User: A histidine on one helix of my target, a DUF5615 domain-containing protein, sits ringed by the side chains of a nanobody. What holds this interface together?

Target sequence: MASMSDFIVYLDECLDSDKLIALLKREGWAVISPRDVGTLGRSDANHLEFCAQHGYSLLTADPDDFLALHRQWQAQGRKHSGILAVYAERDLSKNMSDHDIVQAIKKLLASGVPIADQFIVLNHWR

Starting nanobody: QVQLQESGGGLVQAGGSLRLSCAASGSVGSIYQMGWYRQAPGKQREFVAISRGEMINYAGSVKGRFTISRDNAKNTVYLQMNSLEPEDTAVYYCNVIDRSSIYWGQGTQVTVSA

The two are predicted to dock like this:
């Protein structure tokens, strides 16, 4: 079971905002951005590889490319430390806010559901 | 605040060895993760090695040649670099996560001549 002290979140470039970072850090989680570690502008595959090398869970609002990578990695027997996906809703008023994202992660971590090697749709954890 | 000081860089011929050190000082709390990165001229910074708890991992290009180790009593991380190649030439940076904060060292130059 992953503990909150072992959870390190890596933000996809689309979510690299000061507001979201602050909310995530308030929970006591280390938050890694591409700017912090020199991966800004790299491919999605490079971001996932970096996360796997470091044991970081990748948080993305651009989920379809990462779903494709996840499936490719499964077929190859490659492991990662979790992909946390946020999908846009058909009804814009139902899109996850930054607060919704943080709450969904809290619920996920409290549940004991494994994050490692999983593609998890955070919208389902609201 | 935490300060990081790398040392041990230098000029070495291909096939040689170097040992890098990075000591953390200042208001050191609970160092969670320590690692090494490098940046060659005109290239992006790249991952070399990481130590977090029992987890140790390496970039594929250095696996089997480089070894990361820690001395937690001294808040120091080491990188033993064996079988050095010219493509290992770079500025090597240490990186530390202390609680939720990320710290970088100033870097130490490693130059491997043919």
């Amino acid at each position: 079971m992953a503990s909150m002290s072992d959870f390190i979140v890596y933000l996809d470039e689309c979510l690299d905002s000061d507001k979201l970072i602050a909310l995530l850090k308030r929970e006591g989680w280390a938050v890694i951005s591409p700017r912090d570690v020199g991966t800004l502008g790299r491919s999605d595959a490079n971001h996932l590889e970096f996360c796997a090398q470091h044991g970081y869970s990748l948080l993305t609002a651009d989920p379809d490319d990462f779903l494709a990578l996840h499936r490719q990695w499964q077929a190859q027997g490659r492991k990662h430390s979790g992909i946390l996906a946020v999908y846009a809703e058909r009804d814009l008023s139902k899109n996850m806010s930054d607060h919704d994202i943080v709450q969904a992660i809290k619920k996920l971590l409290a549940s004991g559901v494994p994050i490692a090697d999983q593609f998890i749709v955070l919208n389902h954890w609201r | 605040q935490v300060q990081l000081q790398e040392s041990g860089g230098g000029l070495v011929q291909a096939g040689g060895s170097l040992r890098l050190s990075c000591a953390a000082s200042g208001s050191v709390g609970s160092i969670y993760q320590m690692g090494w990165y490098r940046q060659a001229p005109g290239k992006q910074r790249e991952f070399v090695a990481i130590s977090r708890g029992e987890m140790i991992n390496y970039a594929g290009s250095v696996k089997g040649r480089f070894t990361i180790s820690r001395d937690n009593a001294k808040n120091t991380v080491y990188l033993q670099m064996n079988s050095l190649e010219p493509e290992d030439t770079a500025v090597y940076y240490c990186n530390v996560i202390d609680r939720s904060s990320i710290y970088w060292g100033q870097g130490t130059q490693v130059t491997v001549s043919a």

Advisor: The structures and binding effects here are computed rather than measured, so they may be mistaken. Numbering each chain sequentially, without an antibody scheme, that residue is target His54. Binder Tyr37, Phe47 and Ile50 surround it, and binder Arg52 hydrogen-bonds to its backbone. Elsewhere, binder Gln44 and Arg45 meet target Arg42, and binder Trp104 lies against target Asp36 and Val37. This nanobody is our working design.

User: Which way does affinity move with phenylalanine in place of binder Tyr32 and glycine in place of Ile50?

Advisor: Sharply downward, by prediction. Tyr32 hydrogen-bonds to the backbone of target Ser5 and leans on target Ile8. Phenylalanine lacks the hydroxyl, glycine leaves no side chain against target His54, and the variant has no reliable placement. Either loss could be responsible.

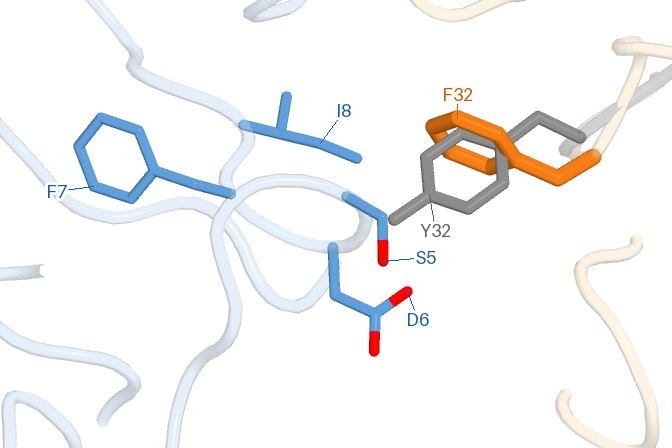
Phenylalanine in place of Tyr32 near target Ser5 and Ile8, with the old side chain gray, the new one orange and target residues blue. Throughout, dashed lines are the polar contacts of just the one model drawn; a bond that most other predictions lack is treated as absent in the text.

User: Should I expect proline in place of binder Ile102 to boost binding?

Advisor: No, expect a steep decline. This CDR3 isoleucine rests against target Ile32 and Asp36, and with proline no convincing complex emerges. Its shorter reach or constrained backbone may be the cause.

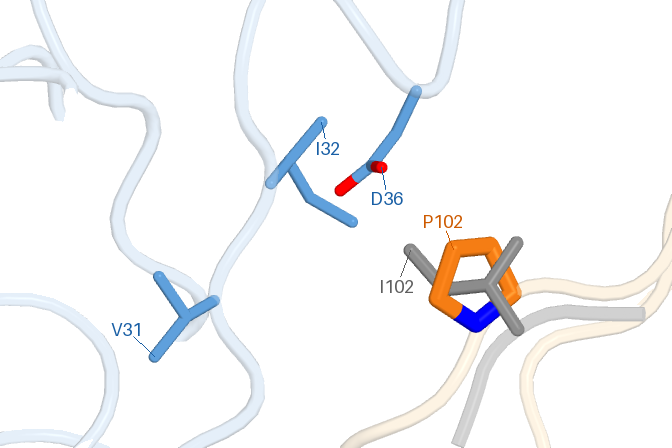
Proline in place of Ile102, beside target Ile32 and Asp36.

User: Does arginine in place of binder Ser30 cost us anything?

Advisor: Yes, much of the predicted binding. Ser30, in CDR1, has no lasting target contact, so the contacts don't explain why the variant's placement becomes uncertain.

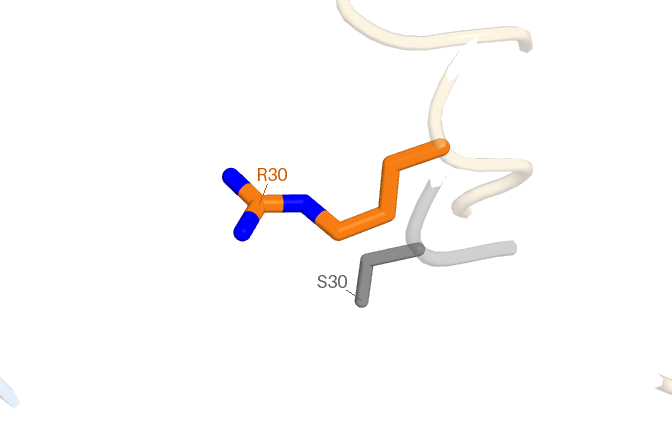
Arginine in place of Ser30, with no target residue close enough to show.

User: Does binding survive aspartate in place of binder Asn57 intact?

Advisor: No, it is predicted to weaken greatly. Asn57, in CDR2, hydrogen-bonds to the backbone of target Gln53. Aspartate cannot donate such a bond, which may be why no clear binding mode remains.

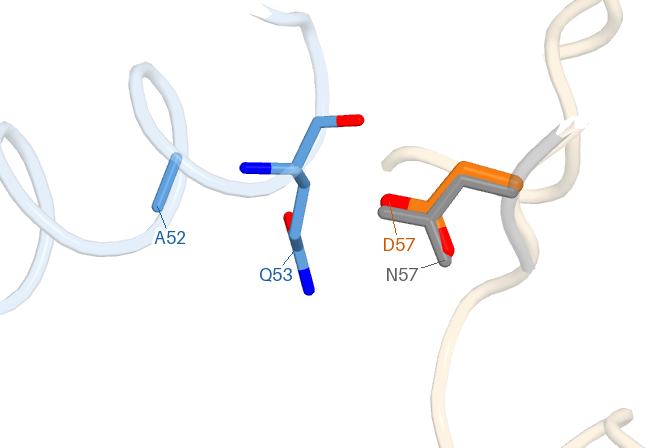
Aspartate in place of Asn57, overlaid on the working design's pose near target Ala52 and Gln53.

User: Rate aspartate in place of binder Tyr32 with alanine in place of Ile102: helps, hurts, or neutral?

Advisor: Hurts badly, in the prediction. Both original side chains cover target isoleucines, Ile8 and Ile32 respectively, and the variant lacks a dependable fit. Lost hydrophobic contact is plausible at either site.

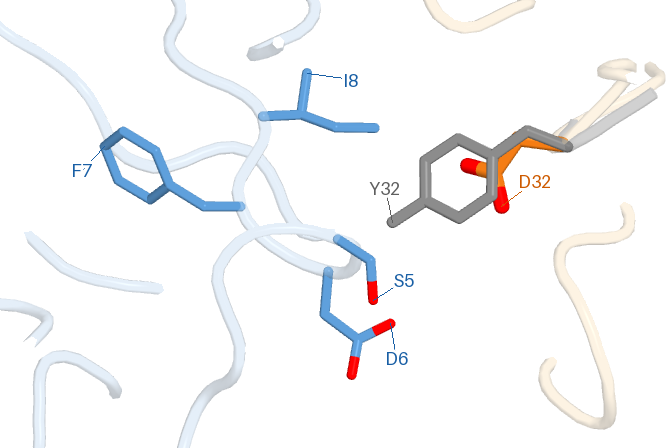
Aspartate in place of Tyr32, overlaid on the working design's pose near target Ser5 and Ile8.

User: Where does affinity go with valine in place of binder Ile102?

Advisor: Predicted affinity falls a long way. Valine is only one carbon smaller, yet the complex becomes uncertain, suggesting that reach toward target Ile32 and Asp36 matters.

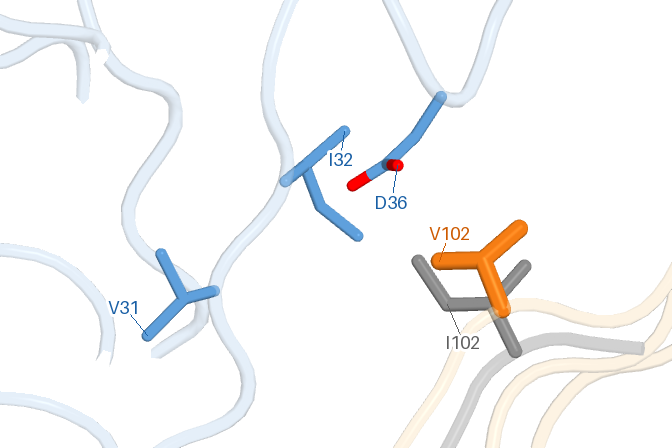
Valine in place of Ile102, beside target Ile32 and Asp36.

User: Is a boost likely from isoleucine in place of binder Gln33?

Advisor: No, expect a large drop. Gln33, in CDR1, hydrogen-bonds to target Tyr56. Isoleucine has no polar group to do that, perhaps explaining why the variant cannot be placed reliably.

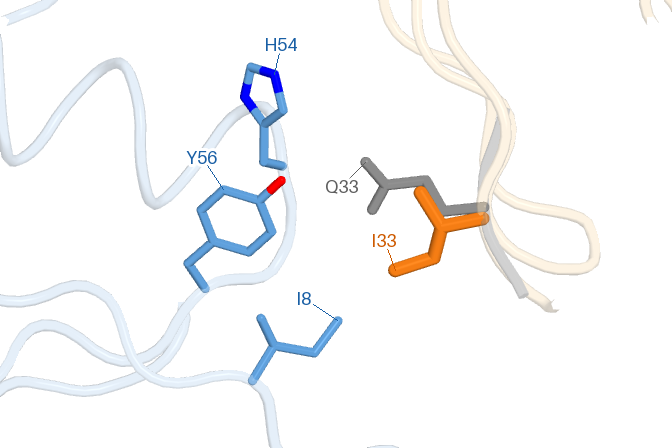
Isoleucine in place of Gln33, near target Ile8, His54 and Tyr56.

User: Is there a cost to glutamate in place of binder Tyr32 plus tryptophan in place of Gln33?

Advisor: Yes, a heavy predicted cost, with no trustworthy arrangement of the chains. Glutamate may bring unwelcome charge beside target Ile8, or tryptophan may crowd target Tyr56. Their effects cannot be separated.

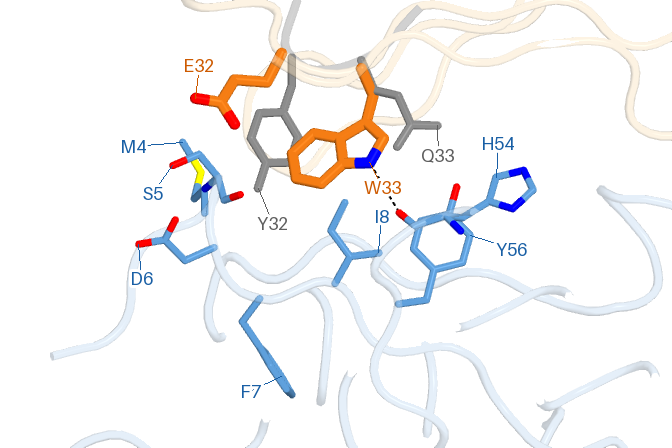
Glutamate in place of Tyr32 and tryptophan in place of Gln33, near target Ser5, Ile8 and Tyr56.

User: Does binding hold up with valine in place of binder Arg52?

Advisor: No, modelled binding weakens severely. This CDR2 arginine lies along target Ile8 and hydrogen-bonds to the backbone of target His54 and Gly55. Valine has neither the length nor the donors, a likely reason its complex is poorly defined.

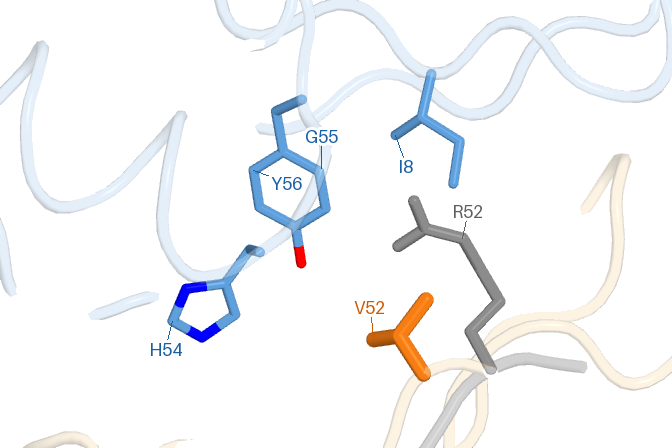
Valine in place of Arg52, near target Ile8, His54 and Gly55.

User: How does tyrosine in place of binder Asn57 rate?

Advisor: It is predicted to hurt greatly, leaving no credible fit. As with aspartate, the bond to the backbone of target Gln53 is probably disrupted, so a compact amide seems to suit this spot.

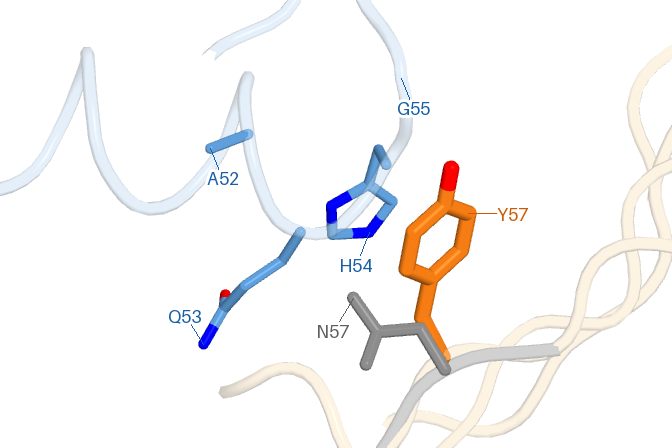
Tyrosine in place of Asn57, overlaid on the working design's pose near target Gln53 and His54.

User: Which direction does affinity take with threonine in place of both binder Met55 and Arg99?

Advisor: Far downward, as computed. Met55 only grazes target His54, and Arg99 only grazes target Ala30. Such light contacts don't account for the variant's uncertain placement.

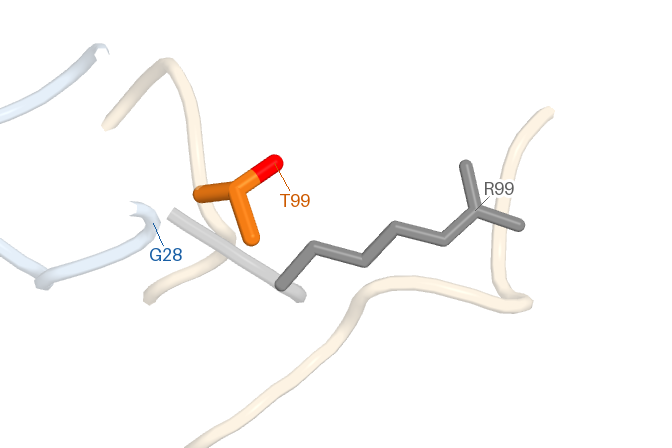
Threonine in place of Arg99, near target Gly28.

User: Should I expect stronger binding with threonine in place of binder Ser100?

Advisor: Yes, a boost is predicted. Serine in this CDR3 position just brushes target Lys25, Trp29 and Ala30, whereas threonine settles against target Lys25, Gly28 and Trp29. Its extra methyl probably fills a small gap. This variant becomes the working design.

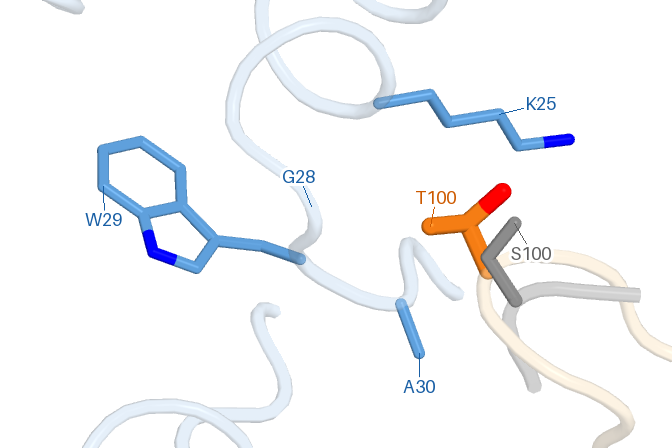
Threonine in place of Ser100, beside target Lys25, Gly28, Trp29 and Ala30.

User: Do we lose anything with aspartate in place of binder Ser101?

Advisor: No, it gains predicted binding. Serine has no stable partner, while aspartate forms a salt bridge with target Lys25. That pairing of opposite charges likely explains the gain, and the edit joins the working design.

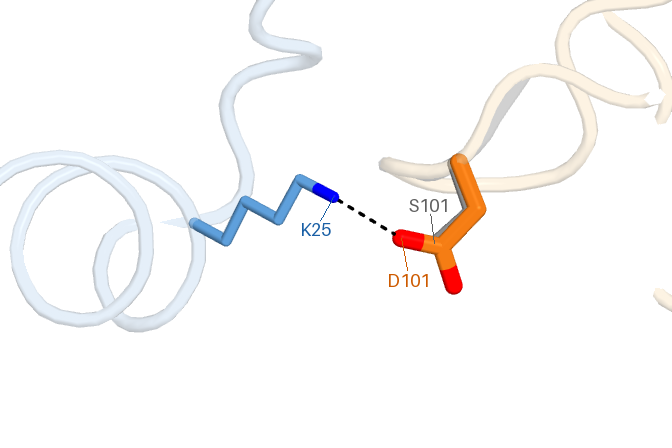
Aspartate in place of Ser101, beside target Lys25.

User: On this working design, does binding survive arginine in place of binder Ser30?

Advisor: Not intact; it is expected to weaken. Neither side chain holds a target contact, so the cause again stays unclear.

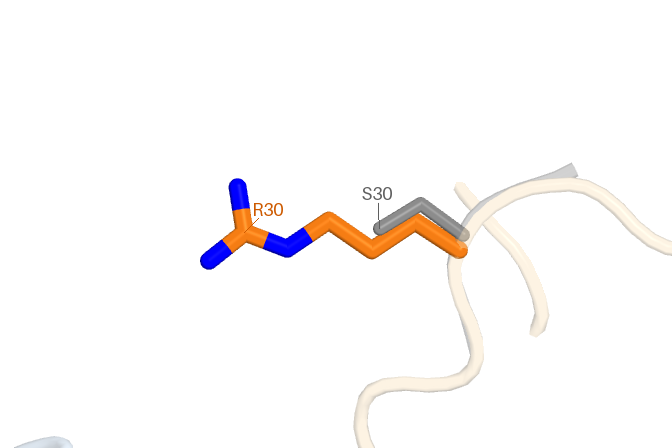
Arginine in place of Ser30, with no target residue within drawing range.

User: Does glycine in place of binder Arg99, with serine in place of Thr100, help, hurt or do neither?

Advisor: It hurts, according to the prediction. Position 99 still skims target Ala30, and serine keeps target Gly28 and Trp29, but target Lys25 loses both its contact with position 100 and its salt bridge. The framework shifts too, giving up contacts with target Arg42 and gaining others with target Val37, Gly38 and Leu40. The missing methyl or a floppier loop could be behind this. The working design keeps Arg99 and Thr100.

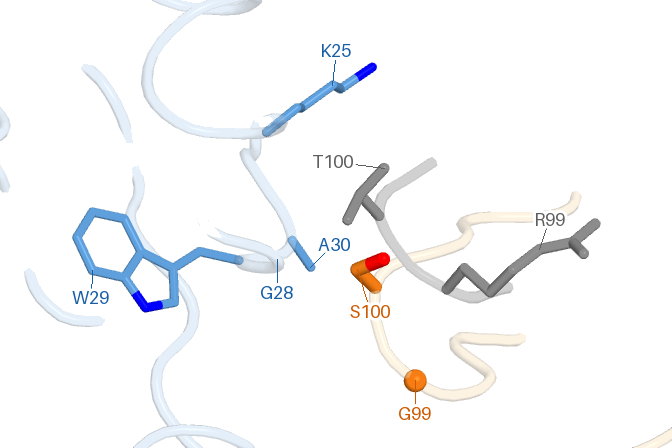
Serine in place of Thr100 and glycine in place of Arg99, near target Lys25, Gly28, Trp29 and Ala30.

User: Which way does affinity now move with proline in place of binder Ile102?

Advisor: Downward, in the model. Here proline still meets target Ile32 and Asp36, so the contacts alone don't explain it. It may cover them less well or strain the loop.

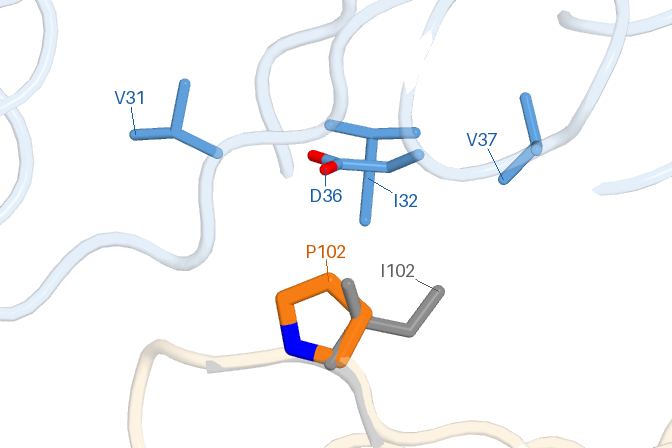
Proline in place of Ile102, near target Ile32, Asp36 and Val37.

User: Should leucine in place of both binder Met55 and Ile102 boost binding?

Advisor: Yes, a boost is expected. In the working design Met55 rests against target His54, while Leu55 only skims target His54 and Gly55. Leu102 keeps target Ile32 and Asp36, perhaps with a better-fitting shape at the same size. Neither edit can take the credit alone, and both are carried forward.

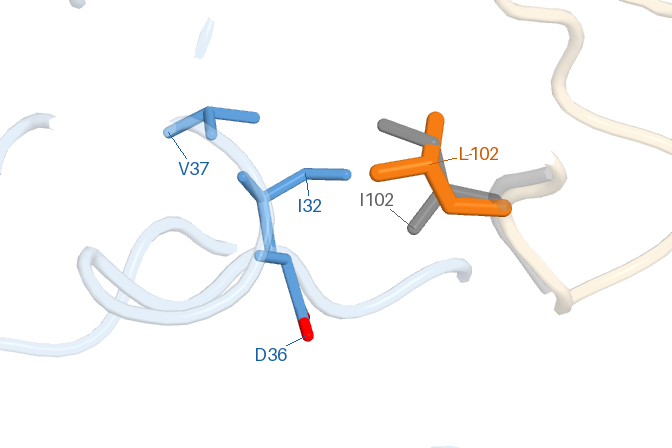
Leucine in place of Ile102, beside target Ile32, Asp36 and Val37.

User: Which design comes out best overall, and what does this target want?

Advisor: The nanobody with Leu55, Thr100, Asp101 and Leu102 is predicted to bind far better than the start, with a confidently modelled interface.

Its sequence: QVQLQESGGGLVQAGGSLRLSCAASGSVGSIYQMGWYRQAPGKQREFVAISRGELINYAGSVKGRFTISRDNAKNTVYLQMNSLEPEDTAVYYCNVIDRTDLYWGQGTQVTVSA

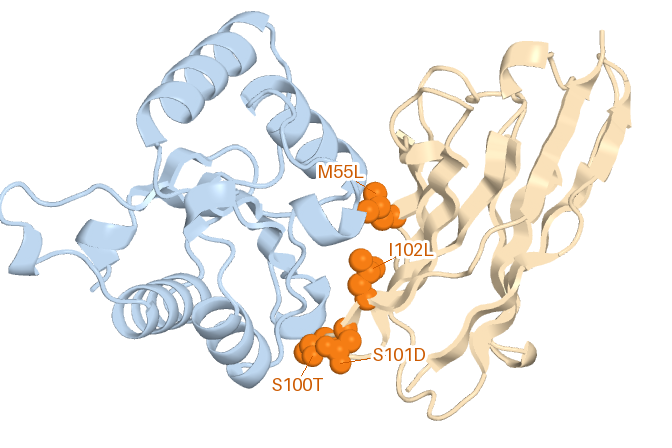
The whole final complex, with the target pale blue, the binder pale orange and side chains that differ from the start as orange spheres.

The predictions favor keeping binder Tyr37, Phe47 and Ile50 as an aromatic and aliphatic collar around target His54, with binder Tyr32 over target Ile8. Binder Gln44, Arg45 and Trp104 extend the interface, though no variant tests the framework positions. Polar side chains appear important at binder Gln33, for target Tyr56, and at binder Arg52 and Asn57, for the target backbone from Gln53 to Gly55.

In the binder's CDR3, the predictions favor threonine at 100 against target Lys25, Gly28 and Trp29, aspartate at 101 to pair with that lysine, and leucine or isoleucine at 102 over target Ile32. They disfavor proline or smaller side chains at 102, arginine at 30, and replacing the hydrogen-bonding side chains of CDR1 and CDR2.